The target is a toxin from Hyphomicrobiales, or possibly one domain of it: MSFRLTPAADDDVLAIYAHSKSTFGVRQAERYYQELVACFSVLADQPRMARQRLEFDPPFRAHFHASHVIAYIEAGQDILILRVFHAHQDWPNLM

The starting design is a 91-residue minibinder: SRRNRERARELLEEFEELVEEEGLSERLRNALRKAIEVLRRALRGEMTKEELIAAVDELMEEFQRAAEREGSQVANNAGIDLQYAAYKYFQ

A model of the two together, with the target as the first chain:
Amino acid sequence: MSFRLTPAADDDVLAIYAHSKSTFGVRQAERYYQELVACFSVLADQPRMARQRLEFDPPFRAHFHASHVIAYIEAGQDILILRVFHAHQDWPNLM
Amino acid sequence: SRRNRERARELLEEFEELVEEEGLSERLRNALRKAIEVLRRALRGEMTKEELIAAVDELMEEFQRAAEREGSQVANNAGIDLQYAAYKYFQ
Repeated sequence: MSFRLTPAADDDVLAIYAHSKSTFGVRQAERYYQELVACFSVLADQPRMARQRLEFDPPFRAHFHASHVIAYIEAGQDILILRVFHAHQDWPNLM
Repeated sequence: SRRNRERARELLEEFEELVEEEGLSERLRNALRKAIEVLRRALRGEMTKEELIAAVDELMEEFQRAAEREGSQVANNAGIDLQYAAYKYFQ
């Protein structure tokens, strides 16, 4: 019922925050960060809501939130957030 | 590649079945109709890589809106499926 982020996912979230702050200001960046973290909690509570992407080895799950694609796996009783891509990134070829 | 074209053809068939299902919102149904046409054009050889990516990126906003506004996991999964197929198509 919890989530953890890989180092790469931590870097992705930091980059998202930095971009949002630069573009829209600190208040919007903080709001979006809180929304993103809440989304991770929702995914942790219902880890199978996103379809498993069997095209990859190992498979992972992908979920849209706003302008981002969250890639994650089930890891024991938790989920592990692998990456957080911008929706227009070439994430299918980055994984 | 031939494998990625086959994957896109399979997705087209899935979307053609999905678009006919009862209970879909018109927002999701319209997004699926557009995705079907984009996939058909790509499979007919009528799109460059840049055209396909641009069309799909635009459609992704429609799928995202359907997923968020309606709480639709079907829309969320379909949008990701389309994006995967499009971004892999010319690989």

The site on the target includes a strand with His63 and Phe64, a loop with Arg51, Arg53, Glu55 and Phe56, and a stretch from Ala87 to Asn93 that contains Trp91. The binder meets it mainly with its third and fourth helices. Each candidate carries mutations in the binder and is compared with the parent, the best design so far. All structures and outcomes here come from computation, and none is a laboratory measurement.

Does a candidate with asparagine 76 to serine, aspartate 81 to glutamate and tyrosine 84 to arginine lose affinity? Yes, the predicted loss is large, and no reliable complex emerges. In the parent, Asn76 hydrogen bonds to the backbone of the target's Phe64, Asp81 forms salt bridges with its Arg51 and Arg53, and Tyr84 lies against its Glu55, Phe56 and Pro92. With all three disturbed together, none can be singled out.

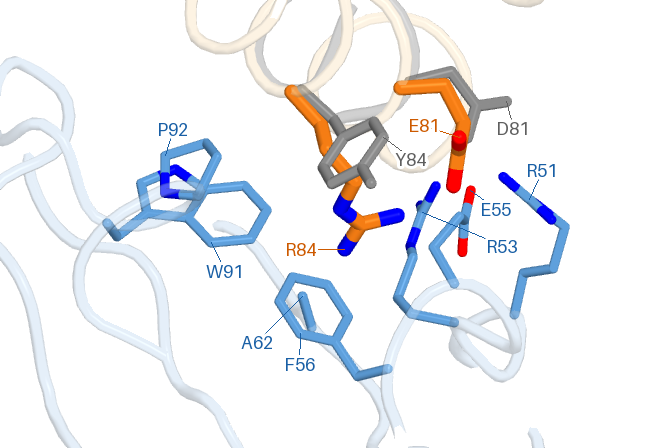
Tyrosine 84 to arginine and aspartate 81 to glutamate, laid onto the parent's pose near the target's Arg51, Arg53 and Phe56, with old side chains gray, new ones orange and target residues blue. Here and below, any dashes link polar atoms that lie close in one sampled model; some don't hold up in repeat predictions, and the text doesn't count them.

What is the expected effect of asparagine 77 to tyrosine, tyrosine 84 to phenylalanine and glutamine 91 to asparagine? Binding is expected to fall sharply, again without a trustworthy pose. The parent's Asn77 hydrogen bonds to the backbone of the target's Arg51, where a bulky ring may fit poorly. The other mutations remove a hydroxyl and shorten a side chain that touched the target's Asn93.

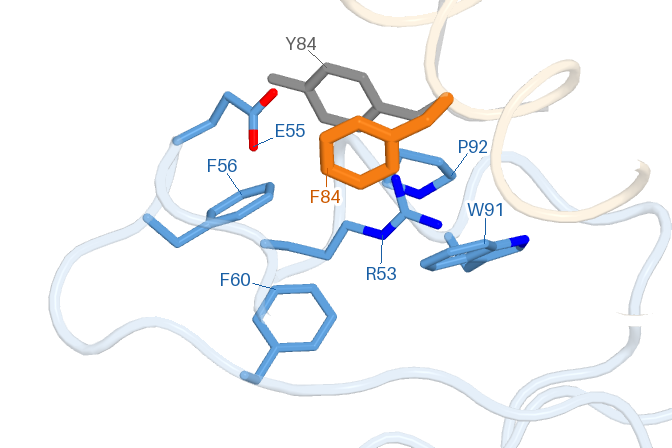
Tyrosine 84 to phenylalanine, near the target's Glu55, Phe56 and Pro92.

What do glutamate 61 to alanine, aspartate 81 to proline and lysine 88 to tyrosine do to the interaction? They loosen it greatly in the prediction, leaving the binder's placement uncertain. The parent's Glu61 only grazes the target, while its Lys88 hydrogen bonds to the target's Pro92 and Asn93. Proline 81 is a natural suspect, since it removes the charge facing the arginines and can distort a helix.

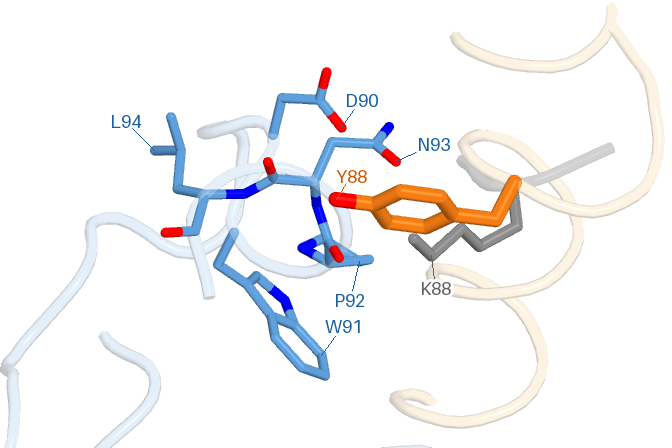
Lysine 88 to tyrosine, laid onto the parent's pose near the target's Pro92 and Asn93.

Is affinity lost with glutamate 68 to glutamine and lysine 88 to tyrosine? Yes, predicted affinity drops steeply. The parent's Glu68 hydrogen bonds to the backbone of the target's Ala66, which glutamine could in principle also do. With no dependable pose, contacts cannot tell us which mutation matters.

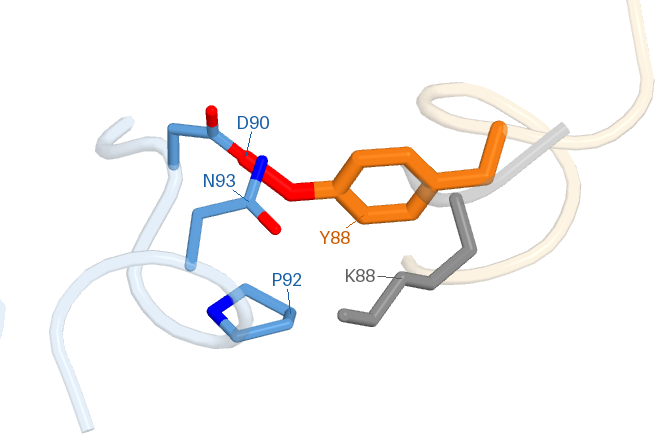
Lysine 88 to tyrosine, beside the target's Asp90, Pro92 and Asn93.

What should we expect from glutamate 61 to aspartate, glutamine 64 to isoleucine and tyrosine 84 to isoleucine? Binding is expected to improve greatly, and this candidate becomes the parent. Ile84 keeps the target's Phe56 and Pro92, leaves Glu55 and reaches Arg53 and Trp91. Ile64 trades a hydrogen bond to the target's Ala66 for packing against it, still touching Phe64, while Asp61 remains marginal. Compact hydrophobic side chains plausibly suit these nonpolar patches, though the three mutations share the credit.

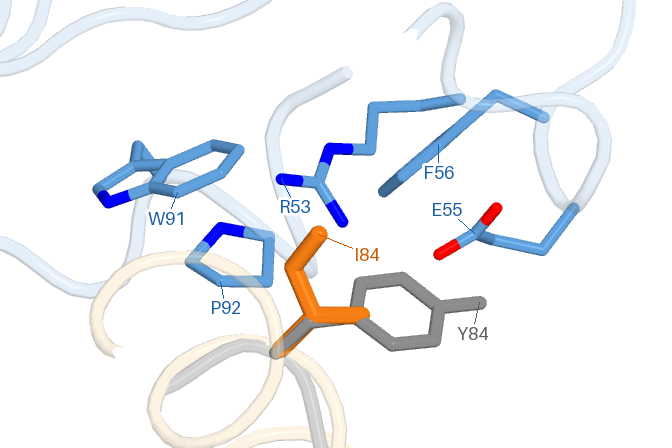
Tyrosine 84 to isoleucine, among the target's Arg53, Phe56, Trp91 and Pro92.

How does the interaction respond to asparagine 76 to lysine and tyrosine 87 to histidine? It is predicted to loosen considerably. Lys76 keeps the contacts of asparagine, and His87 swaps a hydrogen bond to the backbone of the target's His88 for one to Asp90. Those small differences explain little, although the binder's Glu68 and Asn77 also lose hydrogen bonds, which suggests a shift in its seating.

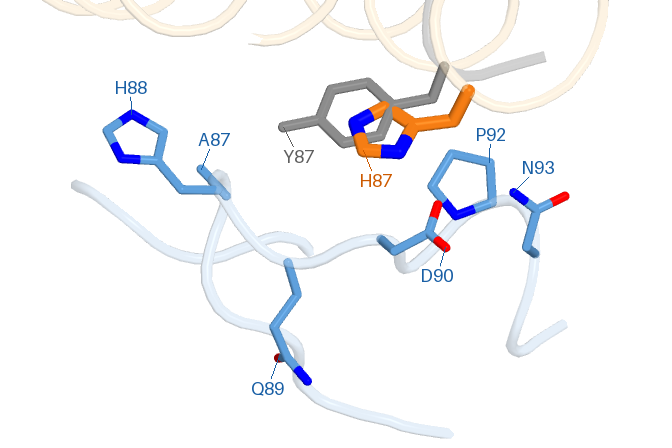
Tyrosine 87 to histidine, near the target's His88, Asp90 and Pro92.

Do glycine 79 to proline and glutamine 83 to methionine cost affinity? No, predicted affinity is about the same, and the parent stays. Pro79 rests on the target's Phe64, which glycine hardly reached. Met83 gives up hydrogen bonds to the target's Ala87 and Trp91 but packs against Trp91 and Pro92. New packing may offset the lost bonds.

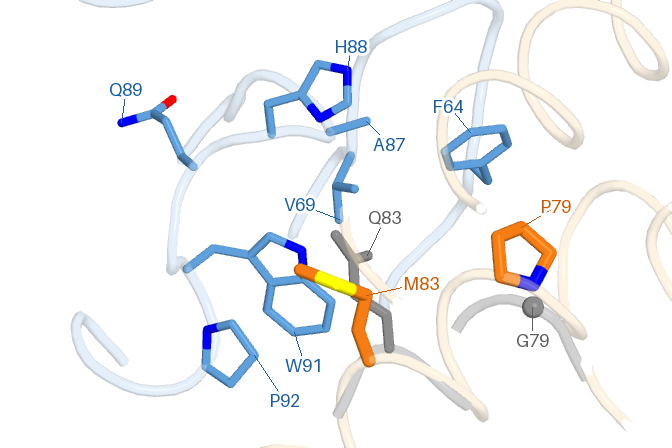
Glutamine 83 to methionine and glycine 79 to proline, near the target's Phe64, Trp91 and Pro92.

What effect is expected from asparagine 76 to phenylalanine, asparagine 77 to aspartate and glutamine 91 to aspartate? Binding is expected to diminish greatly. Phe76 still touches the target's His63 and Phe64, but its ring cannot make the hydrogen bond to the strand. Asp77 gains a salt bridge with the target's Arg53 while losing Arg51, and Asp91 scarcely reaches its Asn93. The new charge pair apparently cannot make up for these losses.

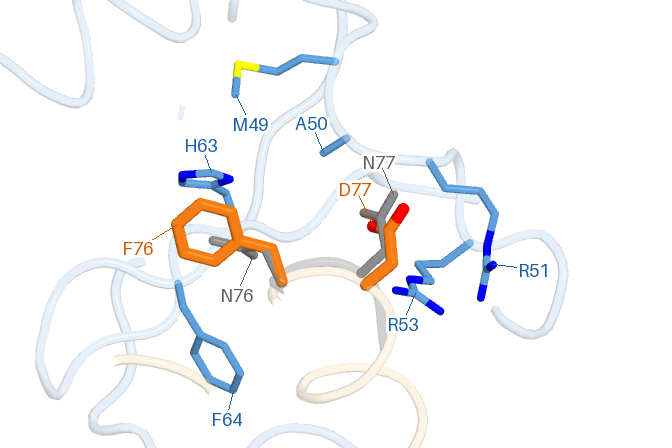
Asparagine 77 to aspartate and asparagine 76 to phenylalanine, near the target's Arg51, Arg53, His63 and Phe64.

What do aspartate 57 to glutamate and glutamate 68 to aspartate do to the interaction? Nothing notable: it holds in the prediction, and the parent is kept. Glu57 lies against the target's His88 as aspartate did. The shorter Asp68 loses the bond to the target's Ala66, so that bond looks dispensable here.

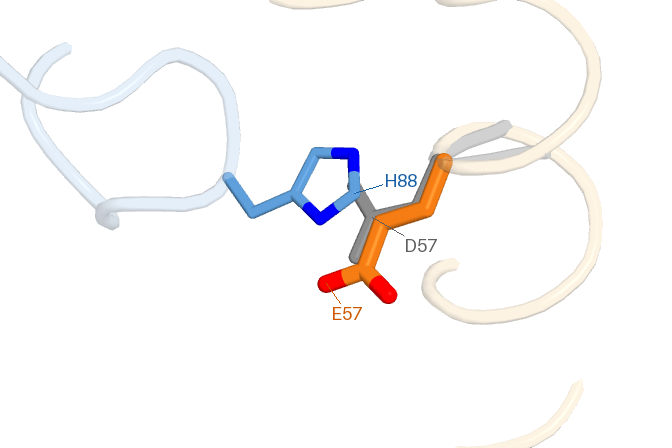
Aspartate 57 to glutamate, beside the target's His88.

Does affinity fall with isoleucine 64 to glutamate, isoleucine 84 to phenylalanine and lysine 88 to arginine? Yes, the predicted fall is large. Phe84 loses the target's Arg53 and Trp91 and returns to the contacts tyrosine had, while Arg88 loses the target's Phe56. Glu64 keeps its packing and adds a hydrogen bond to the target's Ala66. Undoing both isoleucines plausibly undoes their better fit.

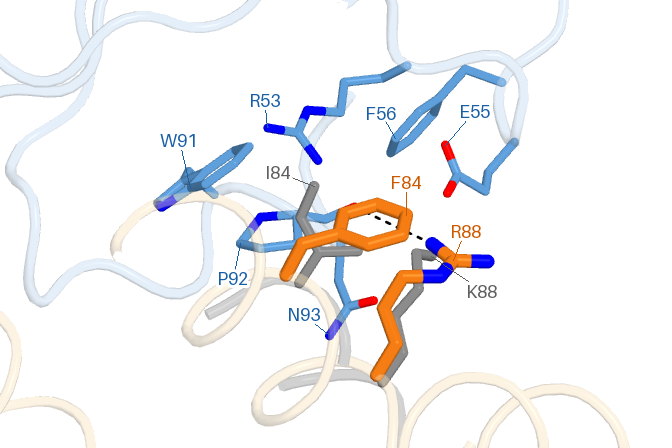
Isoleucine 84 to phenylalanine and lysine 88 to arginine, near the target's Phe56, Trp91 and Pro92.

What is the expected result of glutamine 73 to isoleucine, asparagine 77 to glutamate and lysine 88 to arginine? Binding is expected to change little, so the parent remains. Glu77 keeps the backbone bond to the target's Arg51 and adds salt bridges with Arg51 and Arg53. However, Ile73 touches the target's Met49 without the former hydrogen bond, and Arg88 loses both Phe56 and the bond to Pro92. Gains and losses may cancel.

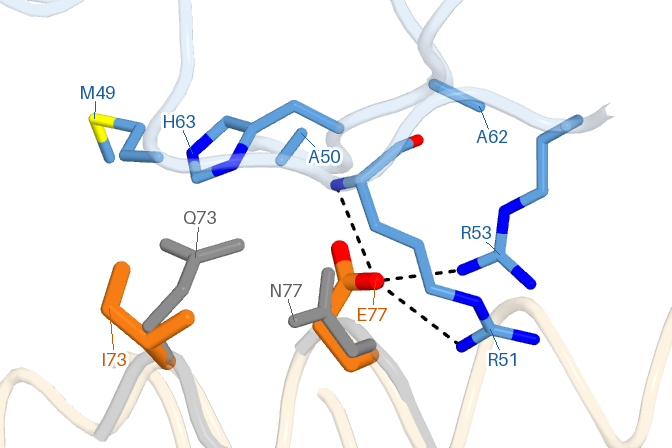
Asparagine 77 to glutamate and glutamine 73 to isoleucine, near the target's Met49, Arg51 and Arg53.

What happens to the interaction with glutamate 68 to glutamine and asparagine 76 to leucine? The modelled interaction becomes much looser. Both new side chains lose their hydrogen bonds and only skim the target, Gln68 at Ala66 and Leu76 at His63 and Phe64. Since losing the bond from position 68 was tolerated earlier, suspicion falls more on leucine, which resembles asparagine in size but has no polar group.

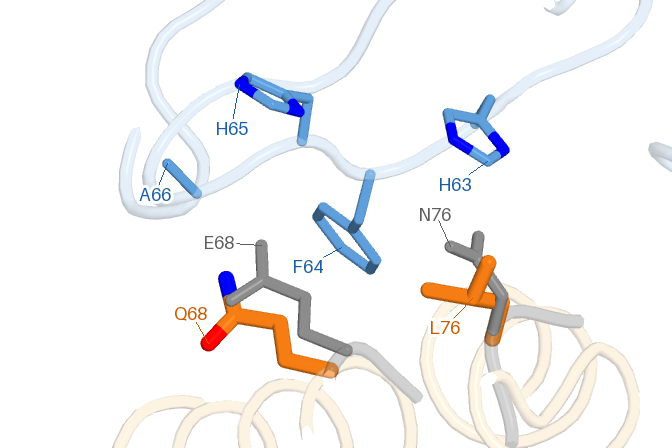
Asparagine 76 to leucine and glutamate 68 to glutamine, along the target's His63 to Ala66.

Do asparagine 77 to glutamate and lysine 88 to tyrosine lower affinity? No, predicted affinity rises, and this is the new parent. Glu77 again bridges to the target's Arg51 and Arg53, where the shorter aspartate reached only Arg53. Tyr88 loses the hydrogen bond to the target's Pro92 but keeps the packing on Phe56 and Pro92. This same tyrosine appeared in two poor candidates, so a mutation's companions and parent evidently matter.

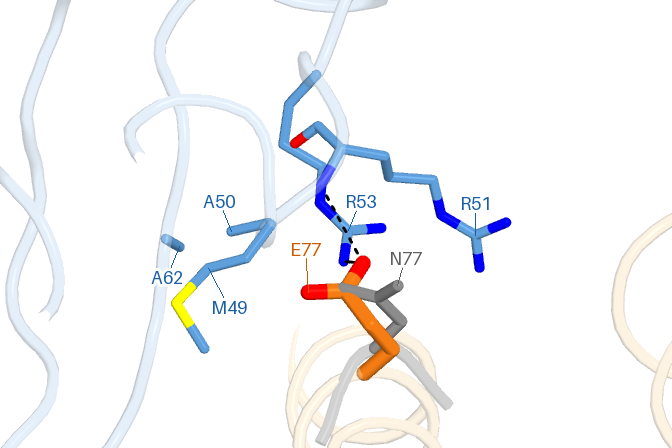
Asparagine 77 to glutamate, beside the target's Ala50, Arg51 and Arg53.

What do we expect of methionine 60 to isoleucine, glutamine 73 to isoleucine and tyrosine 88 to arginine? They are expected to enhance binding, and all three pass into the next parent. Ile60 keeps the contact with the target's Phe64, and Ile73 stays on its Met49 without a hydrogen bond. Arg88 now bonds to the backbones of the target's Glu55 and Pro92 while lying against Phe56. It makes fuller contacts here than in earlier candidates, which may contribute to the gain.

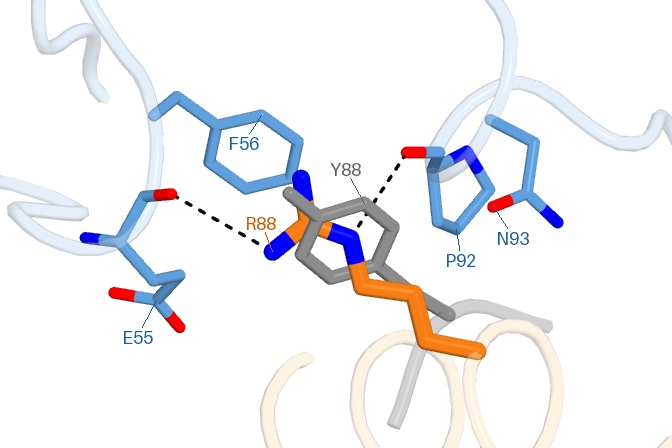
Tyrosine 88 to arginine, among the target's Glu55, Phe56 and Pro92.

What do arginine 7 to aspartate, asparagine 76 to alanine and aspartate 81 to asparagine do to the interaction? It is predicted to loosen drastically, with no credible pose. The parent's Arg7 only brushes the target's Glu55. The likelier causes are that Ala76 has no side chain able to bond to the strand and Asn81 has no charge for the target's arginines.

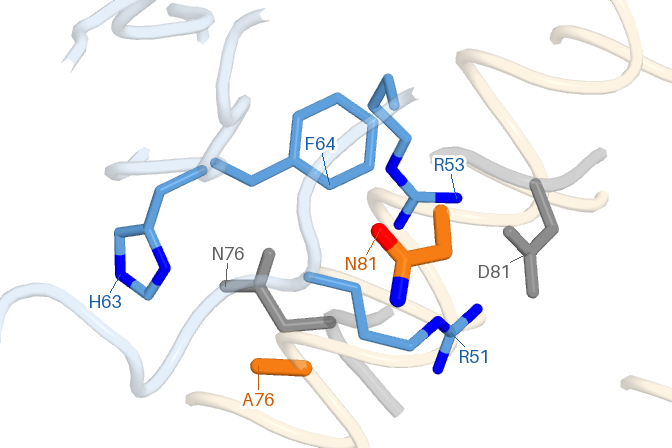
Aspartate 81 to asparagine and asparagine 76 to alanine, laid onto the parent's pose near the target's Arg51, Arg53, His63 and Phe64.

Is there a loss of affinity with glutamate 68 to arginine and aspartate 81 to valine? Yes, a large one is predicted. Arg68 leaves the target's Ala66 for a salt bridge with its Glu35. Val81 forfeits both bridges to the target's arginines, and the binder's Glu77 loses its bridge to Arg51. The binder's Glu14 pairs with both arginines instead, but seems a poor substitute.

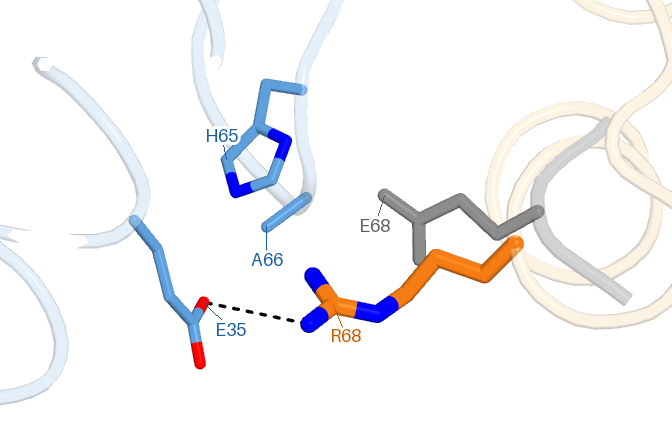
Glutamate 68 to arginine, near the target's Glu35, His65 and Ala66.

How are aspartate 57 to glutamine and arginine 88 to methionine expected to affect binding? They are expected to diminish it, though less severely. Gln57 keeps its contacts with the target's His88 and adds a hydrogen bond. Met88 packs on the target's Phe56 and Pro92 but cannot make arginine's backbone bonds, the more apparent cost.

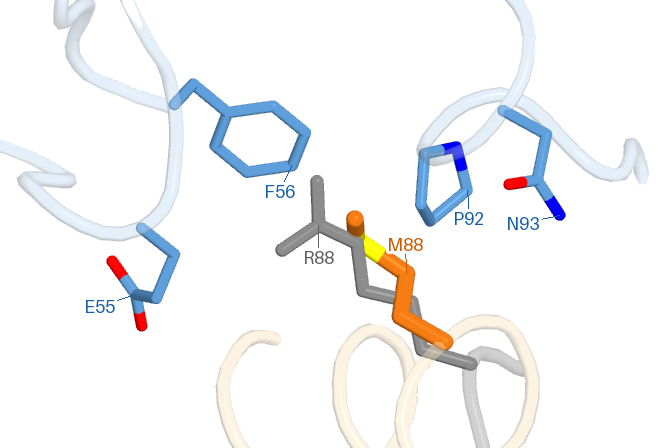
Arginine 88 to methionine, near the target's Glu55, Phe56 and Pro92.

What becomes of the interaction with isoleucine 80 to phenylalanine, glutamine 83 to histidine and arginine 88 to glutamate? It loosens greatly in the prediction. His83 keeps its hydrogen bonds and adds another, but Glu88 makes no lasting contact. Phe80 reaches the target's His63 and Val69 while leaving Arg53, and the binder's Asn76 loses its packing on the strand. The larger ring may be crowding its neighbour.

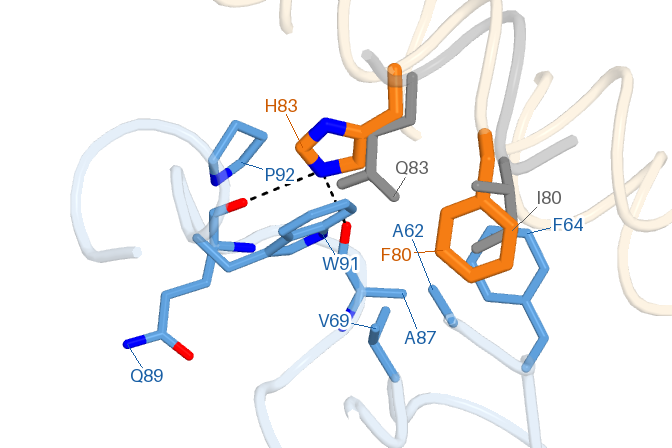
Isoleucine 80 to phenylalanine and glutamine 83 to histidine, near the target's Phe64, Val69 and Trp91.

Does a candidate with glutamate 68 to leucine, isoleucine 73 to valine and isoleucine 80 to phenylalanine lose affinity? Yes, heavily so in the prediction. Leu68 and Val73 keep only a faint touch on the target's Ala66 and Met49, respectively. With Phe80, the binder's Asn76 again loses its packing and its Asp81 again comes close to the target's like-charged Glu55. The repetition supports the inference that the ring is too bulky.

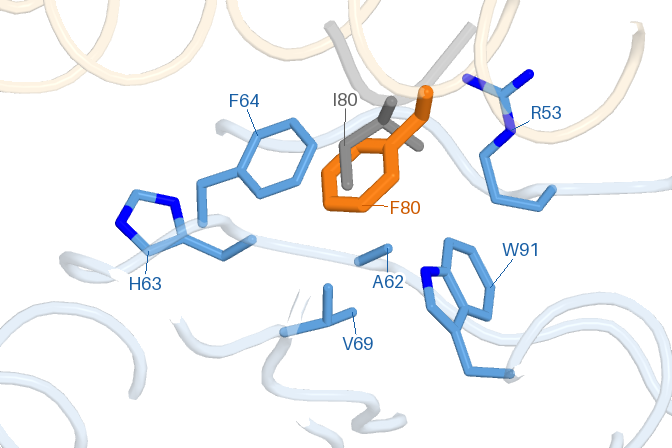
Isoleucine 80 to phenylalanine, among the target's Ala62, Phe64, Val69 and Trp91.

The best design is therefore the parent that acquired Ile60, Ile73 and Arg88, having inherited Asp61, Ile64, Glu77 and Ile84. It has a confidently modelled interface and is predicted to bind far better than the start: SRRNRERARELLEEFEELVEEEGLSERLRNALRKAIEVLRRALRGEMTKEELIAAVDELIDEFIRAAEREGSIVANEAGIDLQIAAYRYFQ

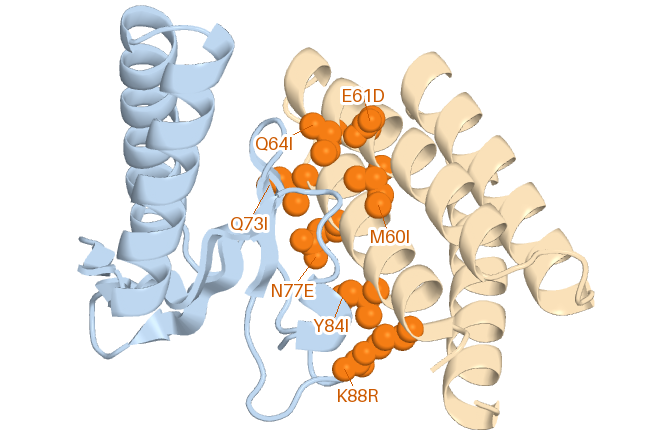
The final complex, with the target pale blue, the binder pale orange and side chains that differ from the start as orange spheres.

What, then, does this target want from a binder? The predictions favor compact, branched hydrophobic side chains: Ile80 and Ile84 against the target's Trp91 and its neighbours, Ile60 and Ile64 on its Phe64, and Ile73 on its Met49. They favor Glu77 and Asp81 facing the target's Arg51 and Arg53, Asn76 bonding to the backbone of its Phe64, and Arg88 reaching the backbones of its Glu55 and Pro92. The binder's Gln83 and Tyr87 complete the contact along the target's Ala87 to Asn93, while positions 57, 68 and 83 tolerate some change.

The predictions disfavor aromatic rings at binder positions 80 and 84, an acid at 88, and every replacement tried for Asn76 or Asp81. Since mutations always come in groups here, these preferences are inferences, firmest where the same pattern recurs with different companions.